Designing a minibinder for a Sphingobium sigma-70 region 4 protein

Our target was a Sphingobium protein containing an RNA polymerase sigma-70 region 4 domain, and our binder was a 76-residue helical miniprotein.

Target sequence: MTDRPRMDPWRQLAARFRHGDITPIELRRVARAVDALPDDLHHIFCQCRFEGLSFAEIGEGLDISAEEARRKVAGIIALISHDTERQARAEARWRRLLSFWRWP

Starting binder: SYKEIVDELMKRNGNLSREDAIAALAYGLILKKAARENGLKTFEEAQEFVLDYYAKLPDEFKKLRAKVAKEVKKQL

In silico complex, binder last:
Amino acid sequence: MTDRPRMDPWRQLAARFRHGDITPIELRRVARAVDALPDDLHHIFCQCRFEGLSFAEIGEGLDISAEEARRKVAGIIALISHDTERQARAEARWRRLLSFWRWP
Amino acid sequence: SYKEIVDELMKRNGNLSREDAIAALAYGLILKKAARENGLKTFEEAQEFVLDYYAKLPDEFKKLRAKVAKEVKKQL
Repeated sequence: MTDRPRMDPWRQLAARFRHGDITPIELRRVARAVDALPDDLHHIFCQCRFEGLSFAEIGEGLDISAEEARRKVAGIIALISHDTERQARAEARWRRLLSFWRWP
Repeated sequence: SYKEIVDELMKRNGNLSREDAIAALAYGLILKKAARENGLKTFEEAQEFVLDYYAKLPDEFKKLRAKVAKEVKKQL
């Protein structure tokens, strides 16, 4: 069985982006989840994802250890993951409930 | 009519409350309006448009859904 996570949630998400394993709809959910982050968490996410800062570099800017920065980034990834799952469930539920309506 | 749609929602979904059926109709009306105003053809296009628009405005979306649900209730 799994003895410990070999990849943190951030590395898993980044791998999916790099390898094109995410569908367009899934990517839109991630974008919306990132957009919904509080400003301070959004900034940290961008430092990690787009600026490529190490946990030590992120921690230095926040006056915390690299380990604490790692945990904070992992928490942000978990928030994003939870929100994308919530979005997917809600979208599916609305589609199911309203499927009898003719569209447009 | 709104009443017919609410009744149909509850008929198709035996555990759906009348209030939740009204909320579902309100959500659908918002999507249909967005589709009409923006030339969108499918439920999925309208849903993506609305969700993207309100991604940074969750309180405004909640208020809009409540407003439309209240308007639906008035017409039942």

The site combined a charged helical patch, including the target's Arg28, Arg32 and Asp35, with an aromatic-rich stretch running from Glu91 to the end of its chain. All the structures and binding effects here were computed, not measured. Each variant was compared with the parent sequence, meaning the best design up to that point.

1. Next to the parent sequence, the Q47D variant was predicted to bind far worse. Gln47, in the binder's third helix, had rested against the target's Glu91, whereas aspartate found no lasting contact. It was probably too short, and its charge would repel Glu91.

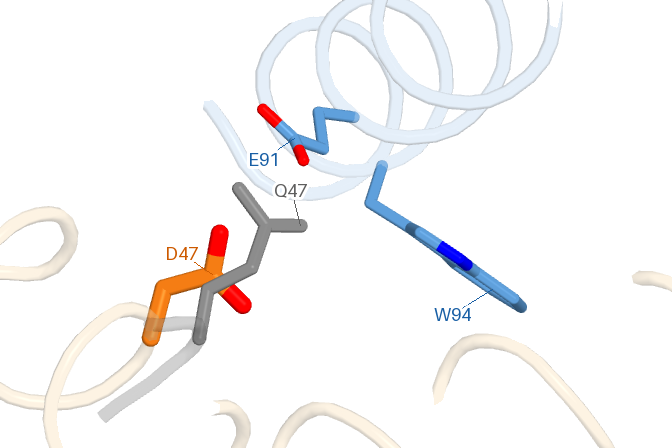
Q47D beside the target's Glu91 and Trp94, with the old side chain gray, the new one orange and target residues blue. Each close-up shows one of several predicted models, with close polar atoms joined by dashes; the discussion ignores those that don't recur across predictions.

2. E8Q/Y27R appeared to impair predicted binding. In the binder's first helix, Glu8 had lain against the target's Phe100, which glutamine only grazed. In the second, arginine kept Tyr27's contact with the target's Trp94 but gave up an aromatic ring. Either edit could have been responsible.

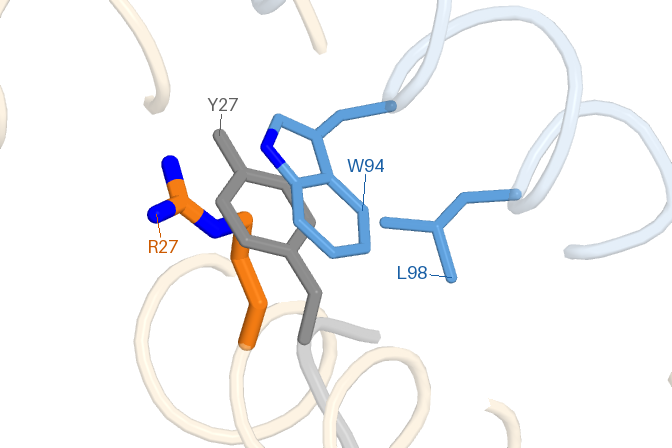
Y27R with the target's Trp94 and Leu98.

3. With D52E, the modelled interaction benefited. Asp52, in the binder's third helix, had formed salt bridges with the target's Arg28 and Arg32, yet the longer glutamate merely brushed Arg28. The binder's Leu51 switched from Arg32 to Arg28, while its Glu48 and Ala55 lost packing against Arg28 and Arg32, respectively. These contacts did not explain the gain. D52E joined the parent sequence.

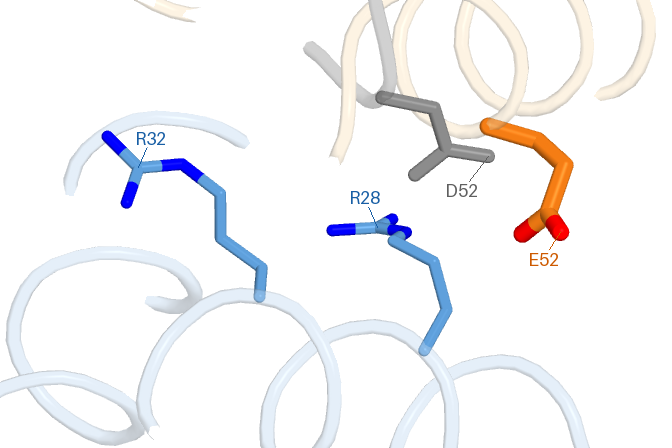
D52E with the target's Arg28 and Arg32.

4. L31Q/K56R raised a flag for a large predicted affinity loss. The binder's Leu31, in the second helix, had met the target's Trp103, and its loop residue Lys56 had met Asp35. The variant could not be placed reliably. A polar amide may have suited the tryptophan poorly, but neither edit was tested alone.

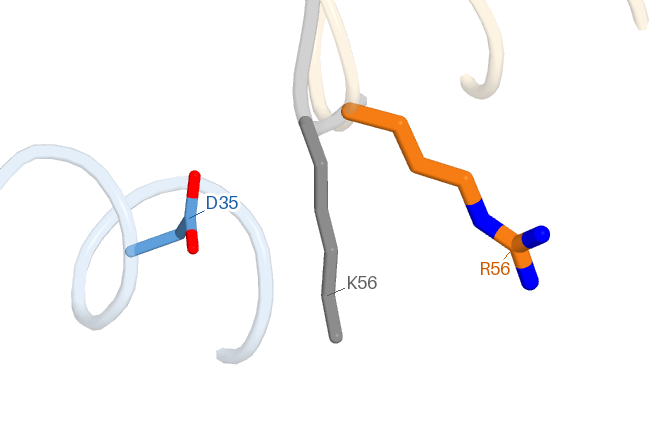
K56R near the target's Asp35, with the variant laid onto the earlier design's pose.

5. The K32Y variant was expected to bind far worse than the parent sequence. Lys32, in the binder's second helix, had lain against the target's Trp101 and Trp103 and hydrogen-bonded to the backbone of Arg102 and Pro104. Tyrosine held none of this, and the binder's Leu9 also left the target's Leu97. A rigid ring apparently could not replace a flexible chain tipped with an amine.

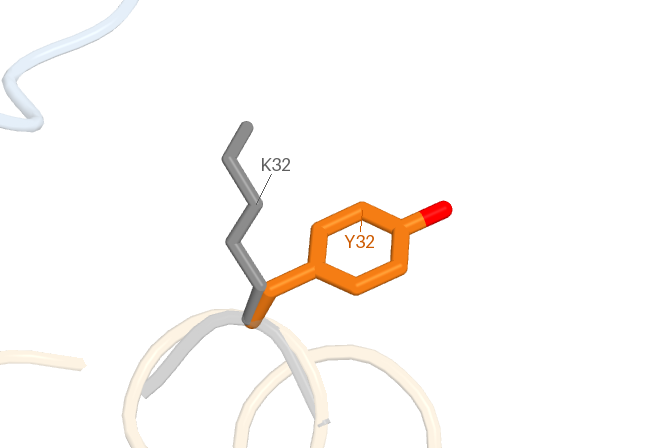
K32Y, with the old binder laid onto the new pose and no target residue close enough to draw.

6. K41D/E52I appeared to impair modelled binding severely. The binder's loop position 41 skimmed the target's Trp103 and Pro104 both before and after. The pose shifted, with Ile52 now meeting the target's Leu13, Phe17 and Arg28, and the binder's Phe49 also reaching Phe17. Meanwhile, its Lys32 lost the bond to Pro104 and its Phe43 left Trp94. The new hydrophobic contacts seemed a poor trade.

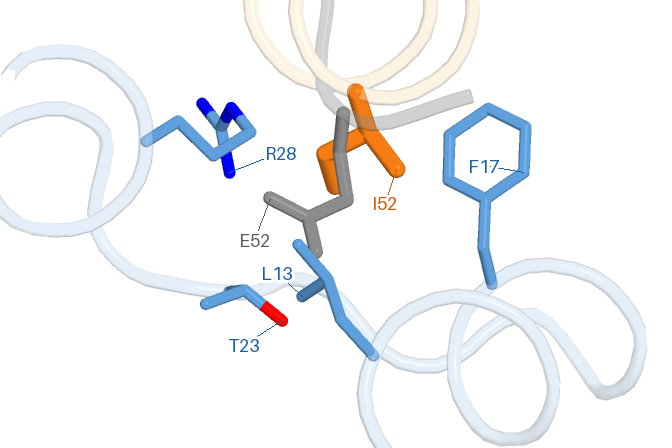
E52I with the target's Leu13, Phe17, Thr23 and Arg28, the old binder laid onto the new pose.

7. With E8N/A46K, the predicted interaction suffered badly. The binder's Glu8 had touched the target's Phe100, and Ala46, in its third helix, had sat against Trp103. No trustworthy pose emerged. Lysine may have crowded the tryptophan, though the asparagine could also have contributed.

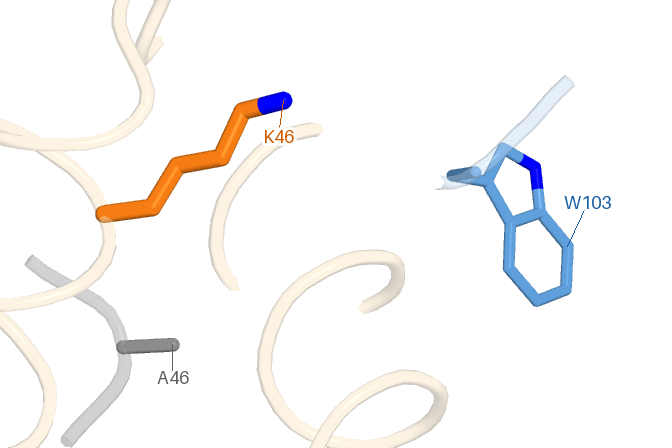
A46K with the target's Trp103.

8. Q47W was flagged for a large predicted loss of affinity. Tryptophan kept the glutamine's contact with the target's Glu91 and added Ala90 and Trp94. Elsewhere, however, the binder's Glu8 left Phe100, its Phe43 left Leu98, and its Lys32 lost the bond to Pro104. The bulky ring may have pried the interface apart.

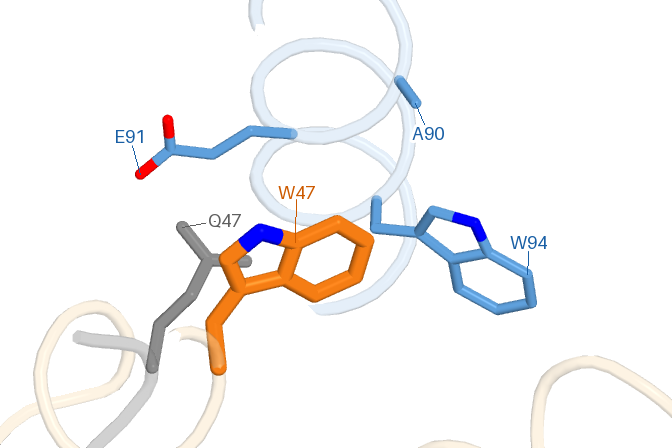
Q47W with the target's Ala90, Glu91 and Trp94.

9. Against the parent sequence, the Q47N/K56D variant was computed to bind worse. The binder's Asn47 lost hold of the target's Glu91, while Asp56 traded Lys56's contact with Asp35 for a salt bridge to Arg6. The effects could not be separated, but both shorter residues tried at position 47 had now lost Glu91, suggesting that reach mattered.

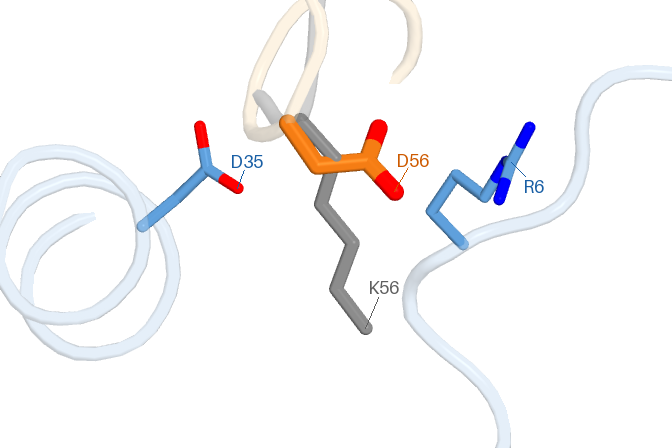
K56D with the target's Arg6 and Asp35, the old binder laid onto the new pose.

10. L31N/F43S appeared to weaken predicted binding greatly. Phe43, in the binder's third helix, had nestled among the target's Trp94, Arg95, Leu98 and Trp103. Serine retained only Trp103, which Asn31 scarcely reached. The binder's Glu44 also lost its salt bridge to Arg95, and its Lys32 the bond to Pro104. Together, the small polar residues probably left a hydrophobic cluster underfilled.

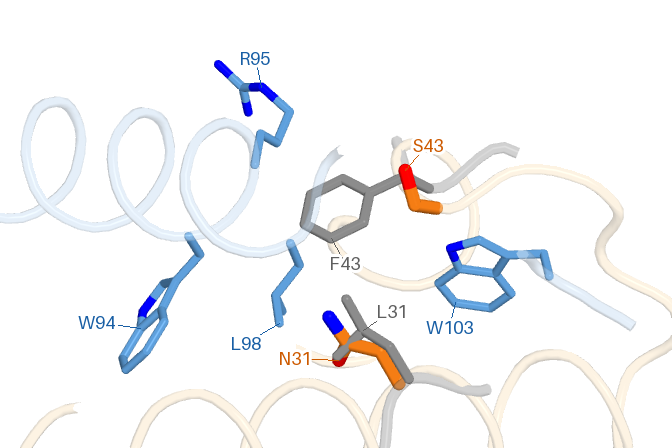
F43S and L31N with the target's Trp94, Arg95, Leu98 and Trp103.

11. With L51Y, the modelled interaction suffered heavily. Leu51, in the binder's third helix, had touched the target's Arg28 and Glu91, and tyrosine kept both while adding Arg32. The contacts alone did not account for the loss, though the ring may have fitted awkwardly.

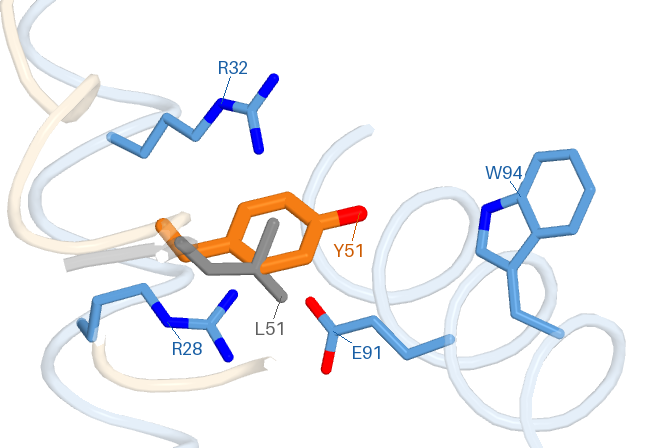
L51Y with the target's Arg28, Arg32, Glu91 and Trp94.

12. Q47D/L51M drew a flag for a steep drop in predicted affinity. Both binder positions had contacted the target's Glu91, and Leu51 also Arg28, but the variant's placement was uncertain. Q47D had already fared very poorly alone, so we learned little about methionine.

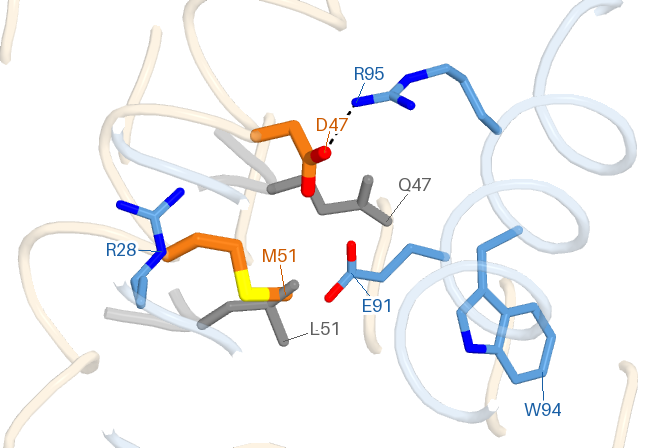
L51M and Q47D with the target's Arg28, Glu91, Trp94 and Arg95.

13. The L25F variant was predicted to bind about as well as the parent sequence. Both side chains, in the binder's second helix, lay against the target's Trp101, which seemed to accept either hydrophobic shape. The parent sequence kept leucine.

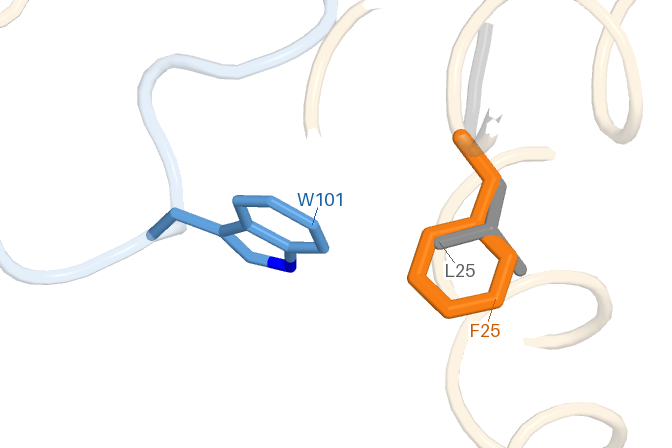
L25F with the target's Trp101.

14. A35M appeared to impair computed binding sharply. Ala35, in the binder's second helix, had only just reached the target's Trp103, and methionine yielded no dependable pose. There may have been no room for a longer side chain.

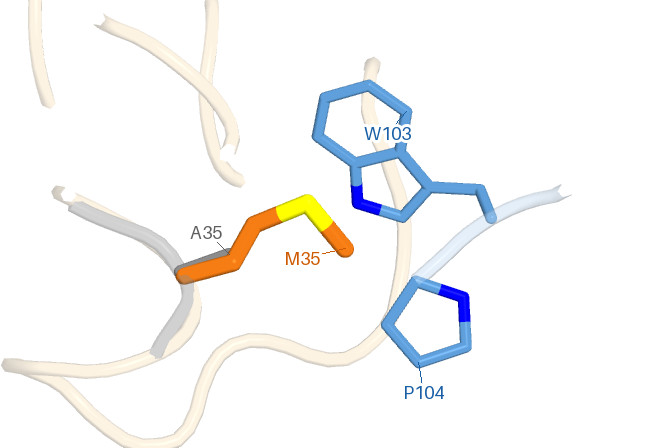
A35M near the target's Trp103 and Pro104, with the variant laid onto the earlier design's pose.

15. With A23E/A55M, the predicted interaction benefited. Position 23, in the binder's second helix, stayed at the fringe of the target's Trp94. Its loop residue Ala55 had grazed the target's Arg32 and Asp35, whereas methionine settled against Ala31 and Arg32, its backbone hydrogen-bonding to Arg32. That made methionine the likelier contributor, though it was not tested alone. Both edits entered the parent sequence.

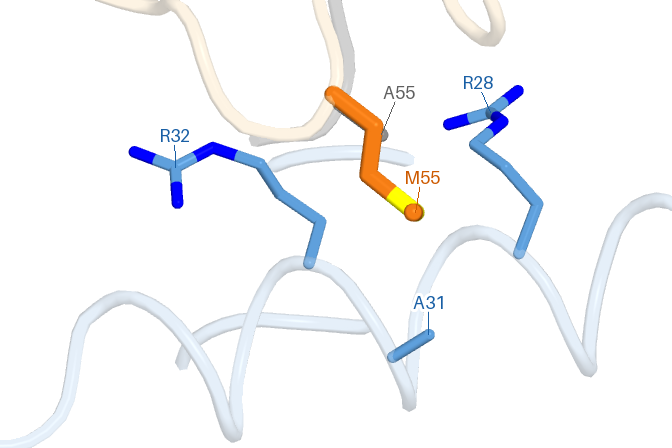
A55M with the target's Arg28, Ala31 and Arg32.

16. L9S was flagged for a major loss of predicted affinity. Leu9, in the binder's first helix, had bridged the target's Leu97 and Phe100, and serine left the pose unresolved. It was presumably too small and polar for that oily surface.

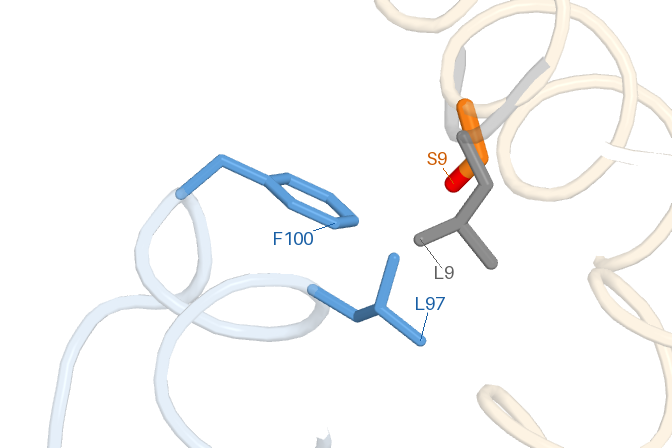
L9S near the target's Leu97 and Phe100, with the variant laid onto the earlier design's pose.

The best design overall carried A23E/D52E/A55M. It was predicted to bind far better than the starting binder, with a confidently modelled interface.

Final binder: SYKEIVDELMKRNGNLSREDAIEALAYGLILKKAARENGLKTFEEAQEFVLEYYMKLPDEFKKLRAKVAKEVKKQL

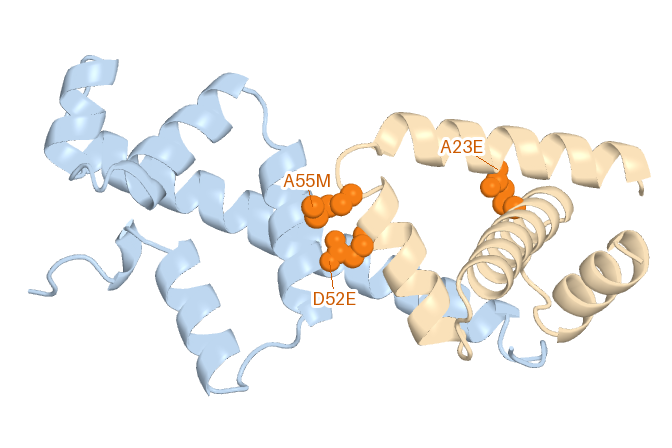
The final complex, with the target pale blue, the binder pale orange and side chains changed from the start as orange spheres.

So what did this target want? Around its aromatic tail, the predictions favored hydrophobic binder residues: Leu9 against Leu97 and Phe100, leucine or phenylalanine at position 25 against Trp101 and, on evidence from paired edits, Leu31 against Trp103 and Phe43 among Trp94, Leu98 and Trp103. They also favored the binder's Lys32, which bonded to the tail's backbone, and alanine at position 35 and probably 46.

Toward the target's charged residues, they favored the binder's Gln47 and Leu51 beside Glu91, Glu52 beside Arg28, and probably Met55 against Ala31 and Arg32. The binder's Glu44 and Glu48, never varied, supplied salt bridges to Arg95 and Arg28. The predictions argued against small polar residues at the hydrophobic anchors, shortening Gln47, and large rings at binder positions 32, 47 and 51, even when a ring touched more of the target.